# Side-chain changes at the interface of a minibinder with a TonB family protein

The target is an energy transducer TonB family protein from Qipengyuania.

Target sequence: MNTLNKLLFAPAIAMAAFAIPASAGDDPDIVVTSPGKMSEWKAAMNARLDRHLIRADGVRGERPMTAIVQVRFSLDEEGKPTDVTTLHHSGARRAERAATIAVQNLRGFEDAPLTNVRDATFQANIVFAPNLAERDRLRAEMARLDRARFAASGVRNVIVLGG

Starting binder sequence: MARRARPGHRKINLDGVYLPVPDEVARALGDADDATMVRVREALRQGESTEQMERIAEALGYRLISEDPSDIDFEGVVERYR

Co-folded model of the target and the binder:
């Protein structure tokens, strides 16, 4: 560091950027701290999501549905899902209800290998399909919906669970 | 779309697809630990329907009740249980 930059360093300290910490529109970065642990954490969370779907829809699961449900949520102060909002459903209200119940019961966010996990926004992408071909079709449609939504809103830092 | 559920069975959604299973299996999956559910979901992503059914049964500690290859995929199992 040269001597002139020492004085410029004082302006960097006076980078009142911290004095303008009201970073409205600037979310703290959500950083994956370990990609291997992230993959494992997502696998566990997706397993839990399926377990809760079985529980939520088990009584009414005798007839297959064909549906997409995309649910957005955040975490409360205890790390539990809150503000659960359906972004999209294309199917029976039964699918939306099962997906919402499953998300509301989802746990284990404290184990996520993420910085600032309690400030993160989450999305559950849930497919109900009568067979594998329909599942693959619905997953492709769900991906298109997400691309369109991202393009229209520019929302970043959404952690996606499910499929 | 004809319903395929038989007495003692239900269809459950796993990895985005409905599978016909005995009620006992559905309850076991609803109570399964994470490791078991991860193995079940991985089995669904692998291979043929017959292999998928065998891997699901193994992951649950559940034995297939038929050795007939035509009965061990999900469609064959459903028909055999009818």
């Amino acid at each position: 560091m040269n001597t002139l930059n020492k004085l410029l360093f004082a302006p960097a300290i006076a980078m009142a950027a911290f004095a303008i910490p009201a970073s409205a529109g600037d979310d703290p970065d959500i950083v994956v701290t370990s990609p291997g642990k992230m993959s494992e954490w997502k696998a566990a969370m997706n397993a839990r999501l399926d377990r809760h779907l079985i529980r939520a829809d088990g009584v009414r699961g005798e007839r297959p549905m064909t549906a997409i449900v995309q649910v957005r949520f955040s975490l409360d102060e205890e790390g539990k899902p809150t503000d659960v909002t359906t972004l999209h459903h294309s199917g029976a209200r039964r699918a939306e209800r099962a997906a919402t119940i499953a998300v509301q019961n989802l746990r284990g966010f404290e184990d996520a290998p993420l910085t600032n996990v309690r400030d993160a926004t989450f999305q559950a992408n849930i497919v109900f399909a009568p067979n594998l071909a329909e599942r693959d079709r619905l997953r492709a449609e769900m991906a298109r919906l997400d691309r369109a939504r991202f393009a229209a809103s520019g929302v970043r830092n959404v952690i996606v669970l499910g499929g | 779309m004809a319903r395929r559920a038989r007495p003692g069975h239900r269809k459950i959604n796993l990895d985005g697809v409905y599978l016909p299973v005995p009620d006992e299996v559905a309850r076991a999956l609803g109570d399964a630990d994470d490791a078991t559910m991860v193995r079940v979901r991985e089995a669904l992503r692998q291979g043929e329907s017959t292999e998928q059914m065998e891997r699901i049964a193994e992951a649950l500690g559940y034995r297939l009740i038929s050795e007939d290859p035509s009965d061990i995929d999900f469609e064959g199992v459903v028909e055999r249980y009818r």

All structures and changes in binding described here are computed predictions, not measurements.

## The binder's first strand and second helix

Once aspartate in place of Asn13 and asparagine in place of Asp33 are introduced, the starting design becomes a far weaker binder in prediction. In the binder's first strand, Asn13 hydrogen-bonds to the backbone of target Val127 and rests against Phe128, while Asp33, in a loop, only grazes target Arg51. The variant has no reliable pose. A charge beside the target's strand may be unwelcome, but the two changes cannot be separated. The starting design remains the parent, the best design so far, on which the next trial is built.

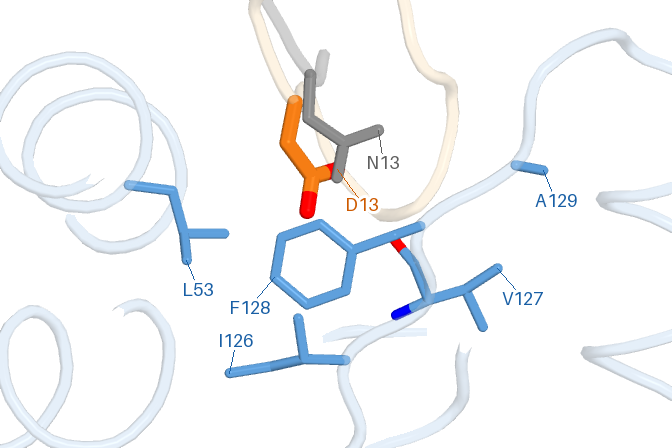
Aspartate in place of Asn13, laid onto the parent's pose near target Val127 and Phe128, with the old side chain gray, the new one orange and target residues blue. Only one of the repeated predictions is pictured each time, with dashes for its possible hydrogen bonds; the discussion ignores those that don't recur across predictions.

Relative to the parent, lysine in place of Ala5, tyrosine in place of Leu14 and tryptophan in place of Met37 make the predicted interaction far weaker. Position 5 has no stable contact either way. Tyr14 keeps leucine's contact with target Asp50 but loses Ile54, while Trp37, in the second helix, leaves target Ala47 for Asp50, Arg51 and Ile54. Binder Asp15 and Arg41 also lose contacts. Two large rings may crowd this face of the target's helix, and the changes are dropped.

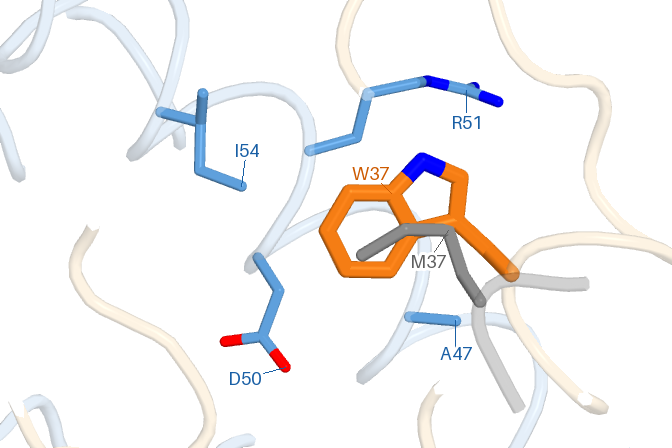
Tryptophan in place of Met37, with target Ala47, Asp50, Arg51 and Ile54.

When leucine in place of Lys11 and phenylalanine in place of Met37 are introduced, the modelled complex is far tighter. Leu11 retains lysine's contact with target Pro64 and adds packing and a backbone hydrogen bond with Val59, plausibly because a nonpolar side chain suits this hydrophobic part of the loop. Phe37 keeps methionine's contact with target Ala47 and extends across Asp50, Arg51 and Ile54. This trial cannot divide the credit, and both changes pass into the new parent.

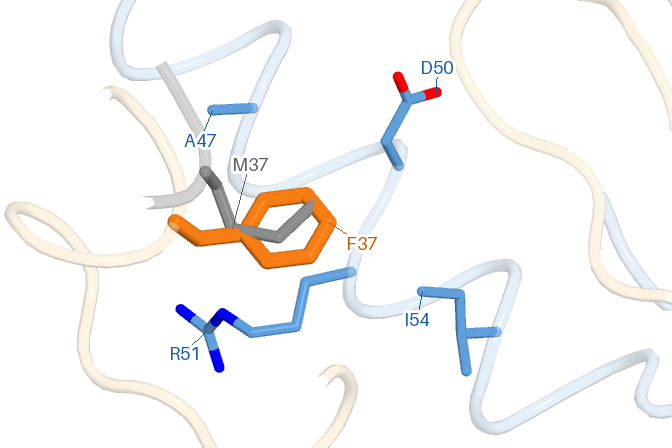
Phenylalanine in place of Met37, with target Ala47, Asp50, Arg51 and Ile54.

## The second strand and the helical contacts

The predicted effect of methionine in place of Tyr18, lysine in place of Ala26 and alanine in place of Gly47 is positive. In the second strand, Met18 gives up tyrosine's hydrogen bond to target Asp57 but adds Val59 to its packing on Pro64, Met65 and Phe128, keeping the backbone bond to Ala129. Lys26, in the first helix, lies against target Ile54, which alanine hardly reached, and forms a salt bridge with Asp57. The acid thus changes partners, which may free position 18 to be wholly nonpolar. Binder Ala47 only brushes target Leu132, and binder Arg4 and Ala5 gain bonds to target Glu62. All three changes enter the parent.

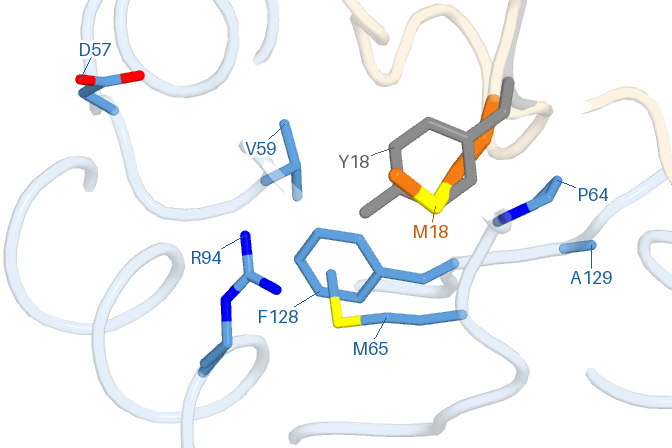
Methionine in place of Tyr18, with target Asp57, Val59, Pro64, Met65, Phe128 and Ala129.

If proline in place of Asp34 and leucine in place of Phe37 are introduced, binding is expected to stay about the same. Pro34 still rests on target Arg48 but lacks aspartate's salt bridges to Arg48 and Arg51. Leu37 holds target Ala47 and Arg51 without reaching Asp50 or Ile54. Neither those salt bridges nor the ring appears essential, and the parent is kept.

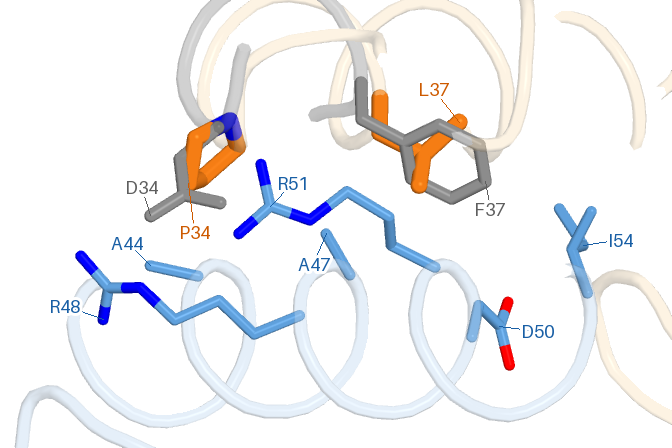
Leucine in place of Phe37 and proline in place of Asp34, with target Ala47, Arg48, Arg51 and Ile54.

With alanine in place of Gly30, lysine in place of Ala35 and isoleucine in place of Val38, the binder is predicted to engage the target much as before. The backbone at position 30 keeps its hydrogen bond to target Arg55 and loses that to Arg51. Position 35 stays clear of the target, and Ile38 trades target Ala47 for Ala43 and Ala44, one small nonpolar surface for another. None of the changes is retained.

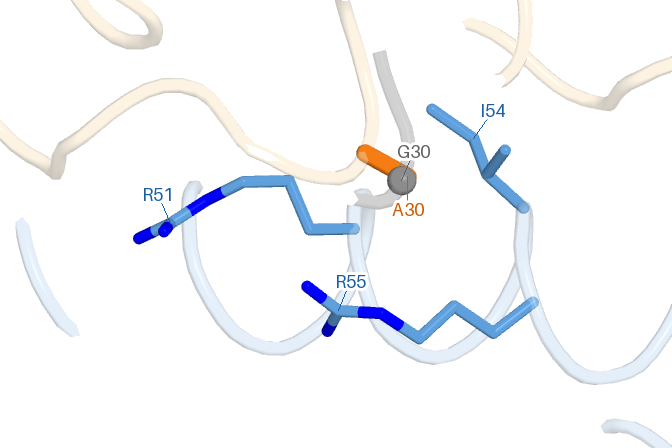
Alanine in place of Gly30, with target Arg51, Ile54 and Arg55.

Once arginine in place of Ala5 and alanine in place of Leu14 are introduced, predicted binding is neither tighter nor weaker. Position 5 loses its backbone bond to target Glu62, and binder Arg4 loses its salt bridge there. Ala14 no longer reaches target Ile54, but binder Leu29 now does, perhaps in compensation. A large side chain seems unnecessary at position 14. The parent stands.

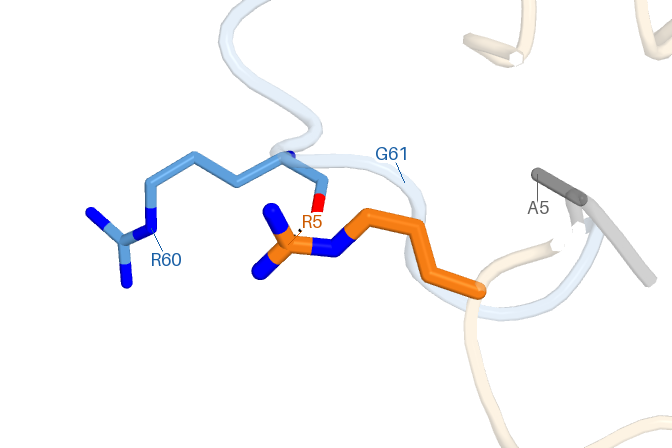
Arginine in place of Ala5, with the old binder laid onto the new pose near target Arg60 and Gly61.

Relative to the parent, isoleucine in place of Met18 and alanine in place of Lys26 make the computed interaction weaker. Ile18 keeps most of methionine's neighbours and packs on target Ala129, but misses Val59. Ala26 scarcely meets target Ile54 and cannot pair with Asp57, which now has a bond from neither position. The shorter reach of either side chain could account for the loss, and both are discarded.

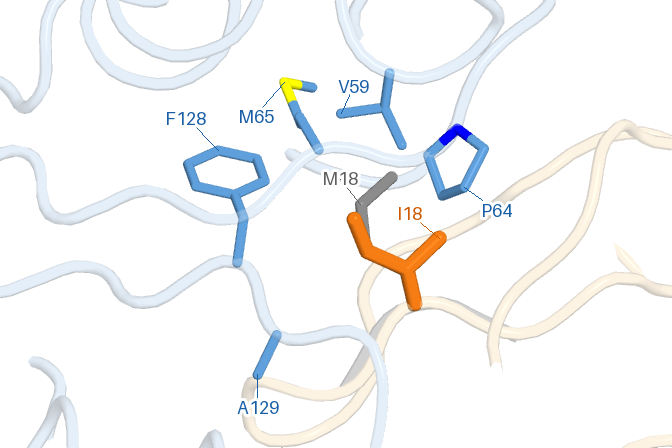
Isoleucine in place of Met18, with target Val59, Pro64, Met65, Phe128 and Ala129.

## Around target Asp50 and the binder's hairpin

When glutamine in place of Arg10 and tyrosine in place of Arg41 are introduced, the modelled complex is about as tight as before. Gln10 removes a positive charge from beside target Arg60. Tyr41, in the second helix, packs on target Asn46, Ala47 and Asp50 as arginine does, shedding both the salt bridge to Asp50 and the like-charge approach to Arg139. Lost attraction and relieved repulsion may cancel. The parent is unchanged.

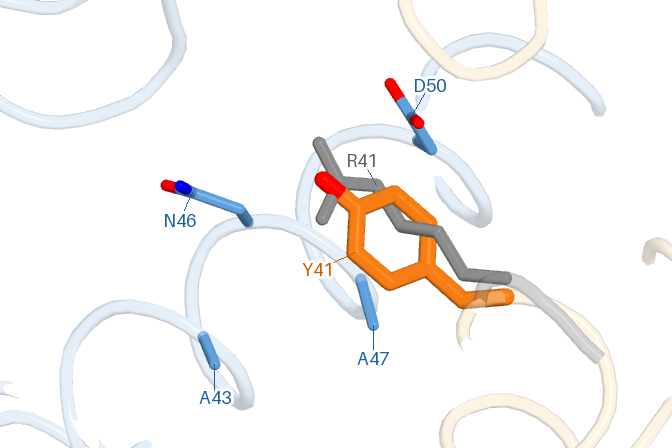
Tyrosine in place of Arg41, with target Asn46, Ala47 and Asp50.

The computed effect of valine in place of Leu14, lysine in place of Arg41 and valine in place of Thr50 is roughly neutral. Val14 still meets target Ile54, and Lys41 preserves the salt bridge to Asp50 while hydrogen-bonding to the backbone of Asn46. In the binder's third helix, Val50 loses threonine's packing on target Asn131 and its hydrogen bond to the Leu132 backbone, apparently at little cost. These changes are not carried forward.

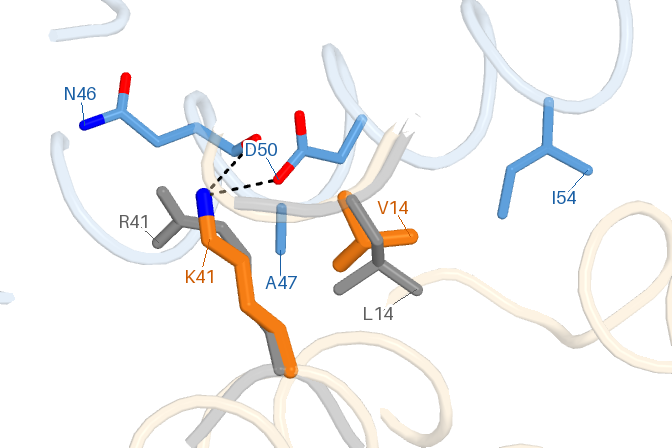
Lysine in place of Arg41 and valine in place of Leu14, with target Asn46, Ala47, Asp50 and Ile54.

If glutamine in place of Val17, phenylalanine in place of Met18 and isoleucine in place of Val38 are introduced, binding is expected to weaken. Gln17 stays on target Asn131 and Leu132 and bonds to the latter's backbone, but loses Arg135. Phe18, like isoleucine earlier, misses target Val59, while Ile38 adds target Ala44 to its contact with Ala47. Since Ile38 has already appeared in a neutral trial, the second strand is the likelier source of the loss. The parent is retained.

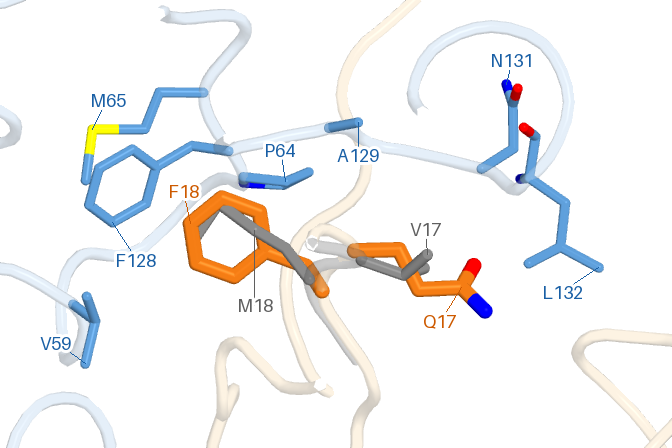
Phenylalanine in place of Met18 and glutamine in place of Val17, with target Val59, Pro64, Phe128, Asn131 and Leu132.

With phenylalanine in place of Ile12 and asparagine in place of Leu14, the binder is predicted to engage the target far less readily. Both original residues pack on target Ile54. Phe12 still does, whereas Asn14 only skims Asp50. Because alanine at position 14 gives up Ile54 without evident cost, that lost contact does not explain the result. A bulky ring or a polar amide may fit this nonpolar patch poorly, and neither is kept.

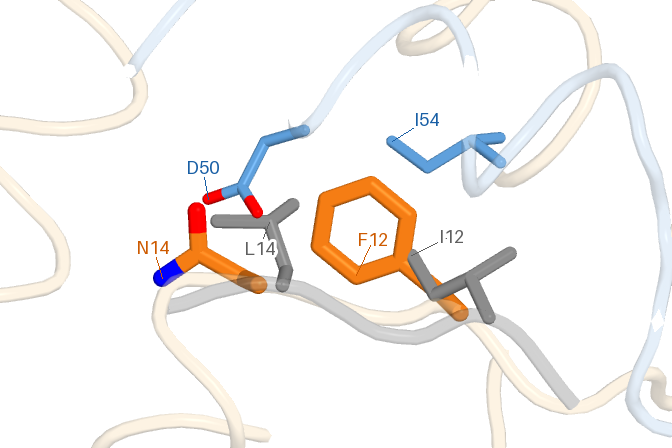
Phenylalanine in place of Ile12 and asparagine in place of Leu14, with target Asp50 and Ile54.

Once alanine in place of Asp15 and valine in place of Thr50 are introduced, the design becomes a weaker binder in prediction. Asp15, in the turn between the binder's strands, forms salt bridges with target Arg135 and Arg139. Ala15 loses these and the backbone bond to Arg135, keeping backbone bonds to Asp50 and Arg139. Binder Val50 again lacks the bond to target Leu132, but it was tolerated earlier, so the missing carboxylate is the more probable cause. Both changes are set aside.

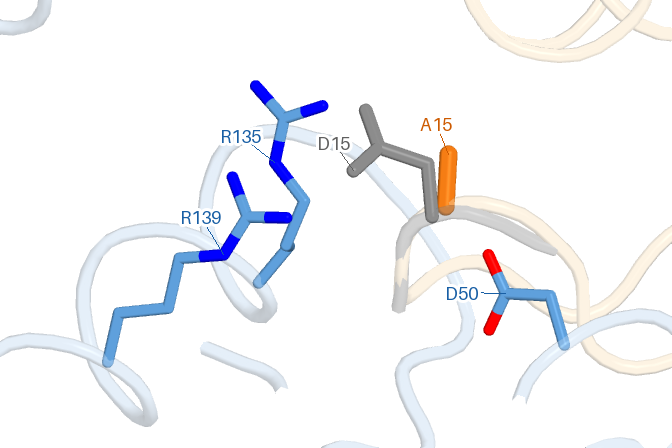
Alanine in place of Asp15, with target Asp50, Arg135 and Arg139.

## The N-terminal loop and the flanks of the interface

Relative to the parent, lysine in place of Ala2, phenylalanine in place of Leu29 and isoleucine in place of Arg41 make the predicted interaction far weaker. In the parent, Ala2 lies against target Pro64 and Pro130, Leu29 sits at the fringe of Arg51 and Ile54, and Arg41 pairs with Asp50. The variant cannot be placed with confidence, so contacts offer no explanation. Losing the salt bridge alone seems insufficient, given the tolerance of Tyr41. The parent stays.

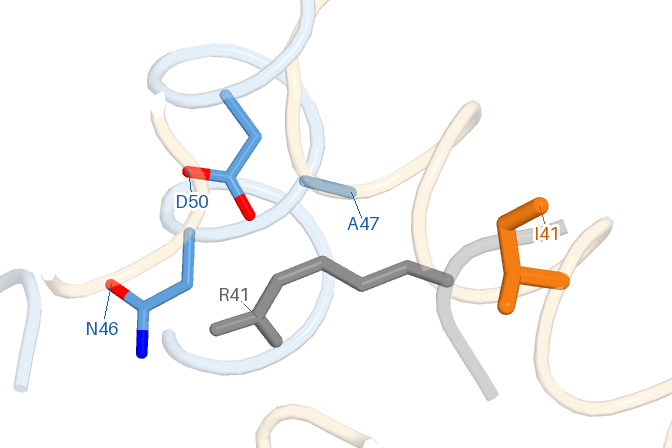
Isoleucine in place of Arg41, laid onto the parent's pose near target Asn46, Ala47 and Asp50.

When glycine in place of Ala5 and serine in place of binder Ala47 are introduced, the modelled complex is essentially no different in strength. The bonds from binder positions 4 and 5 to target Glu62 disappear again, and Ser47 remains marginal to target Leu132, as alanine is. Both loop sites appear to contribute little, and the changes are not adopted.

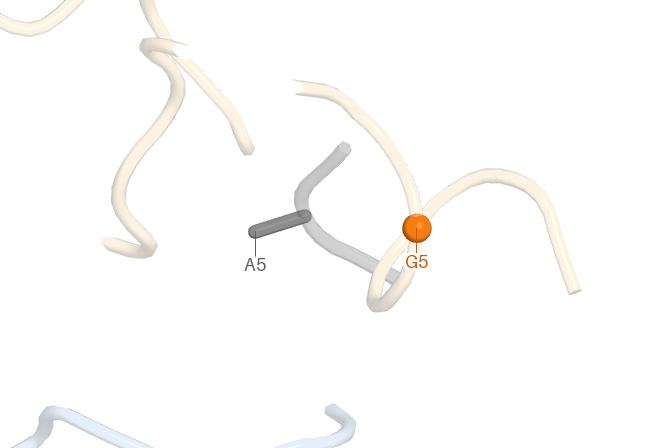
Glycine in place of Ala5, with the old binder laid onto the new pose and no target residue near enough to be drawn.

The predicted effect of phenylalanine in place of Leu14 and asparagine in place of Phe37 is negative. Phe14 adds target Asp50 to its contact with Ile54. Asn37 hydrogen-bonds to the backbone of target Ala47 and touches Arg51, but uncovers Asp50 and Ile54. Leucine at position 37 lost the same contacts harmlessly, so the polarity of asparagine or the bulk of Phe14 is a more plausible cause. Neither enters the parent.

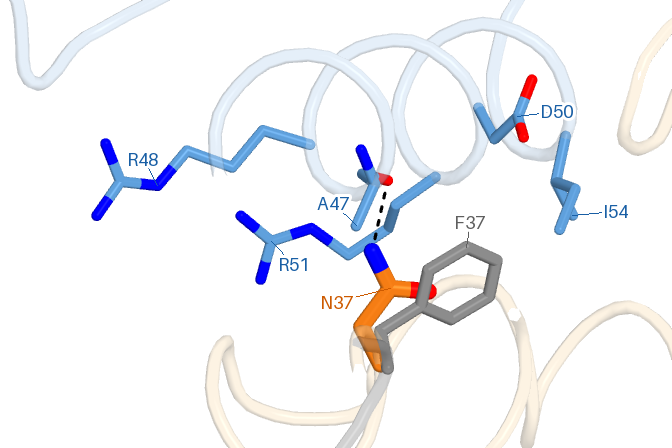
Asparagine in place of Phe37, with target Ala47, Asp50, Arg51 and Ile54.

If methionine in place of Phe37 and isoleucine in place of Val38 are introduced, binding is expected to change little. Met37 touches only target Ala47, and Ile38 shifts from Ala47 to Ala43. Restoring the original methionine at so little cost suggests that Leu11 supplied much of the gain it shared with Phe37, although the surrounding sequence now differs. The parent is kept.

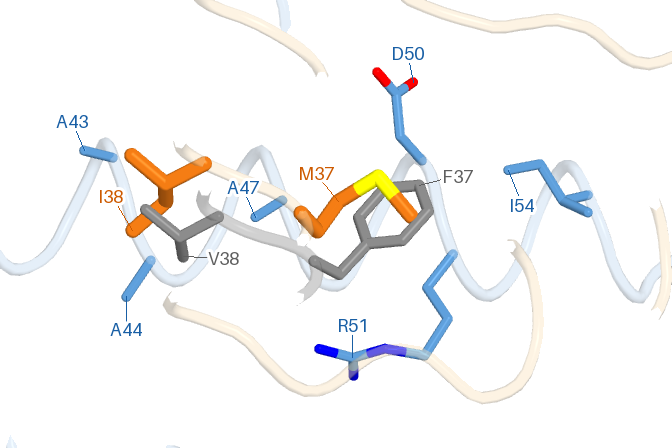
Methionine in place of Phe37 and isoleucine in place of Val38, with target Ala43, Ala47, Arg51 and Ile54.

With lysine in place of Arg4, aspartate in place of Arg10 and valine in place of Asn13, the binder is predicted to engage the target about as readily as before. Lys4 touches target Glu62 without arginine's salt bridge, and Asp10 rests against Arg60, replacing a like charge. Val13 loses the hydrogen bond to target Val127 but packs on Leu53 and Phe128. That bond therefore seems replaceable, and any cost of aspartate here more likely comes from its charge. The changes are not retained.

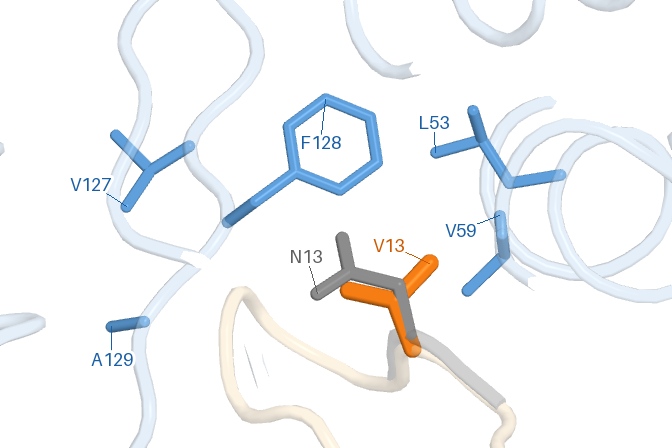
Valine in place of Asn13, with target Leu53, Val127 and Phe128.

## What the target asks of a binder

The best design carries Leu11, Met18, Lys26, Phe37 and Ala47. It has a confidently modelled interface and is predicted to bind far better than the starting design.

Final binder sequence: MARRARPGHRLINLDGVMLPVPDEVKRALGDADDATFVRVREALRQAESTEQMERIAEALGYRLISEDPSDIDFEGVVERYR

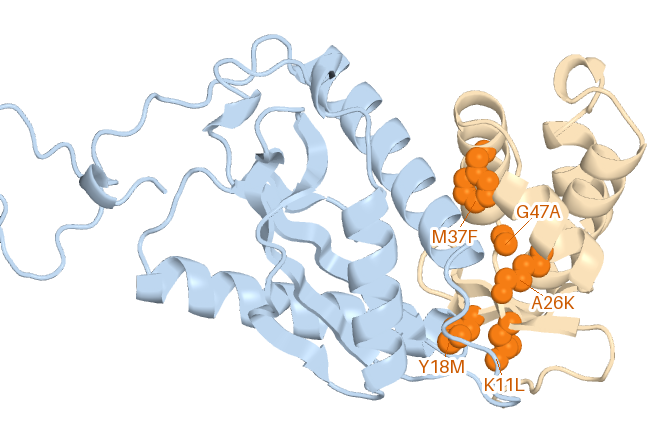
The whole final complex, with the target pale blue, the binder pale orange and the side chains that differ from the start as orange spheres.

The predictions favor a binder whose hairpin pairs with target Ala129 through the backbone at positions 16 and 18 and covers the nearby nonpolar surface. Leucine at position 11 and flexible methionine at 18 suit target Val59 and Pro64, with the methionine also meeting Met65 and Phe128. Aspartate is favored at 15, facing target Arg135 and Arg139, and lysine at 26, facing Asp57. Along the target's helix from Ala47 to Ile54, the predictions favor isoleucine at binder position 12, a small or medium aliphatic residue at 14, and phenylalanine, leucine or methionine at 37. Binder position 41 accepts arginine, lysine or tyrosine, and positions 5, 10, 38 and 47 appear permissive.

The changes to avoid come from variants with several changes each, so the warnings are provisional. Weaker predicted binding accompanies an aromatic ring at binder position 12 or 14, asparagine at 14 or 37, tryptophan at 37, aspartate at 13, glutamine at 17, isoleucine or phenylalanine at 18, the combination of Lys2, Phe29 and Ile41, and removal of the charge at 15 or 26.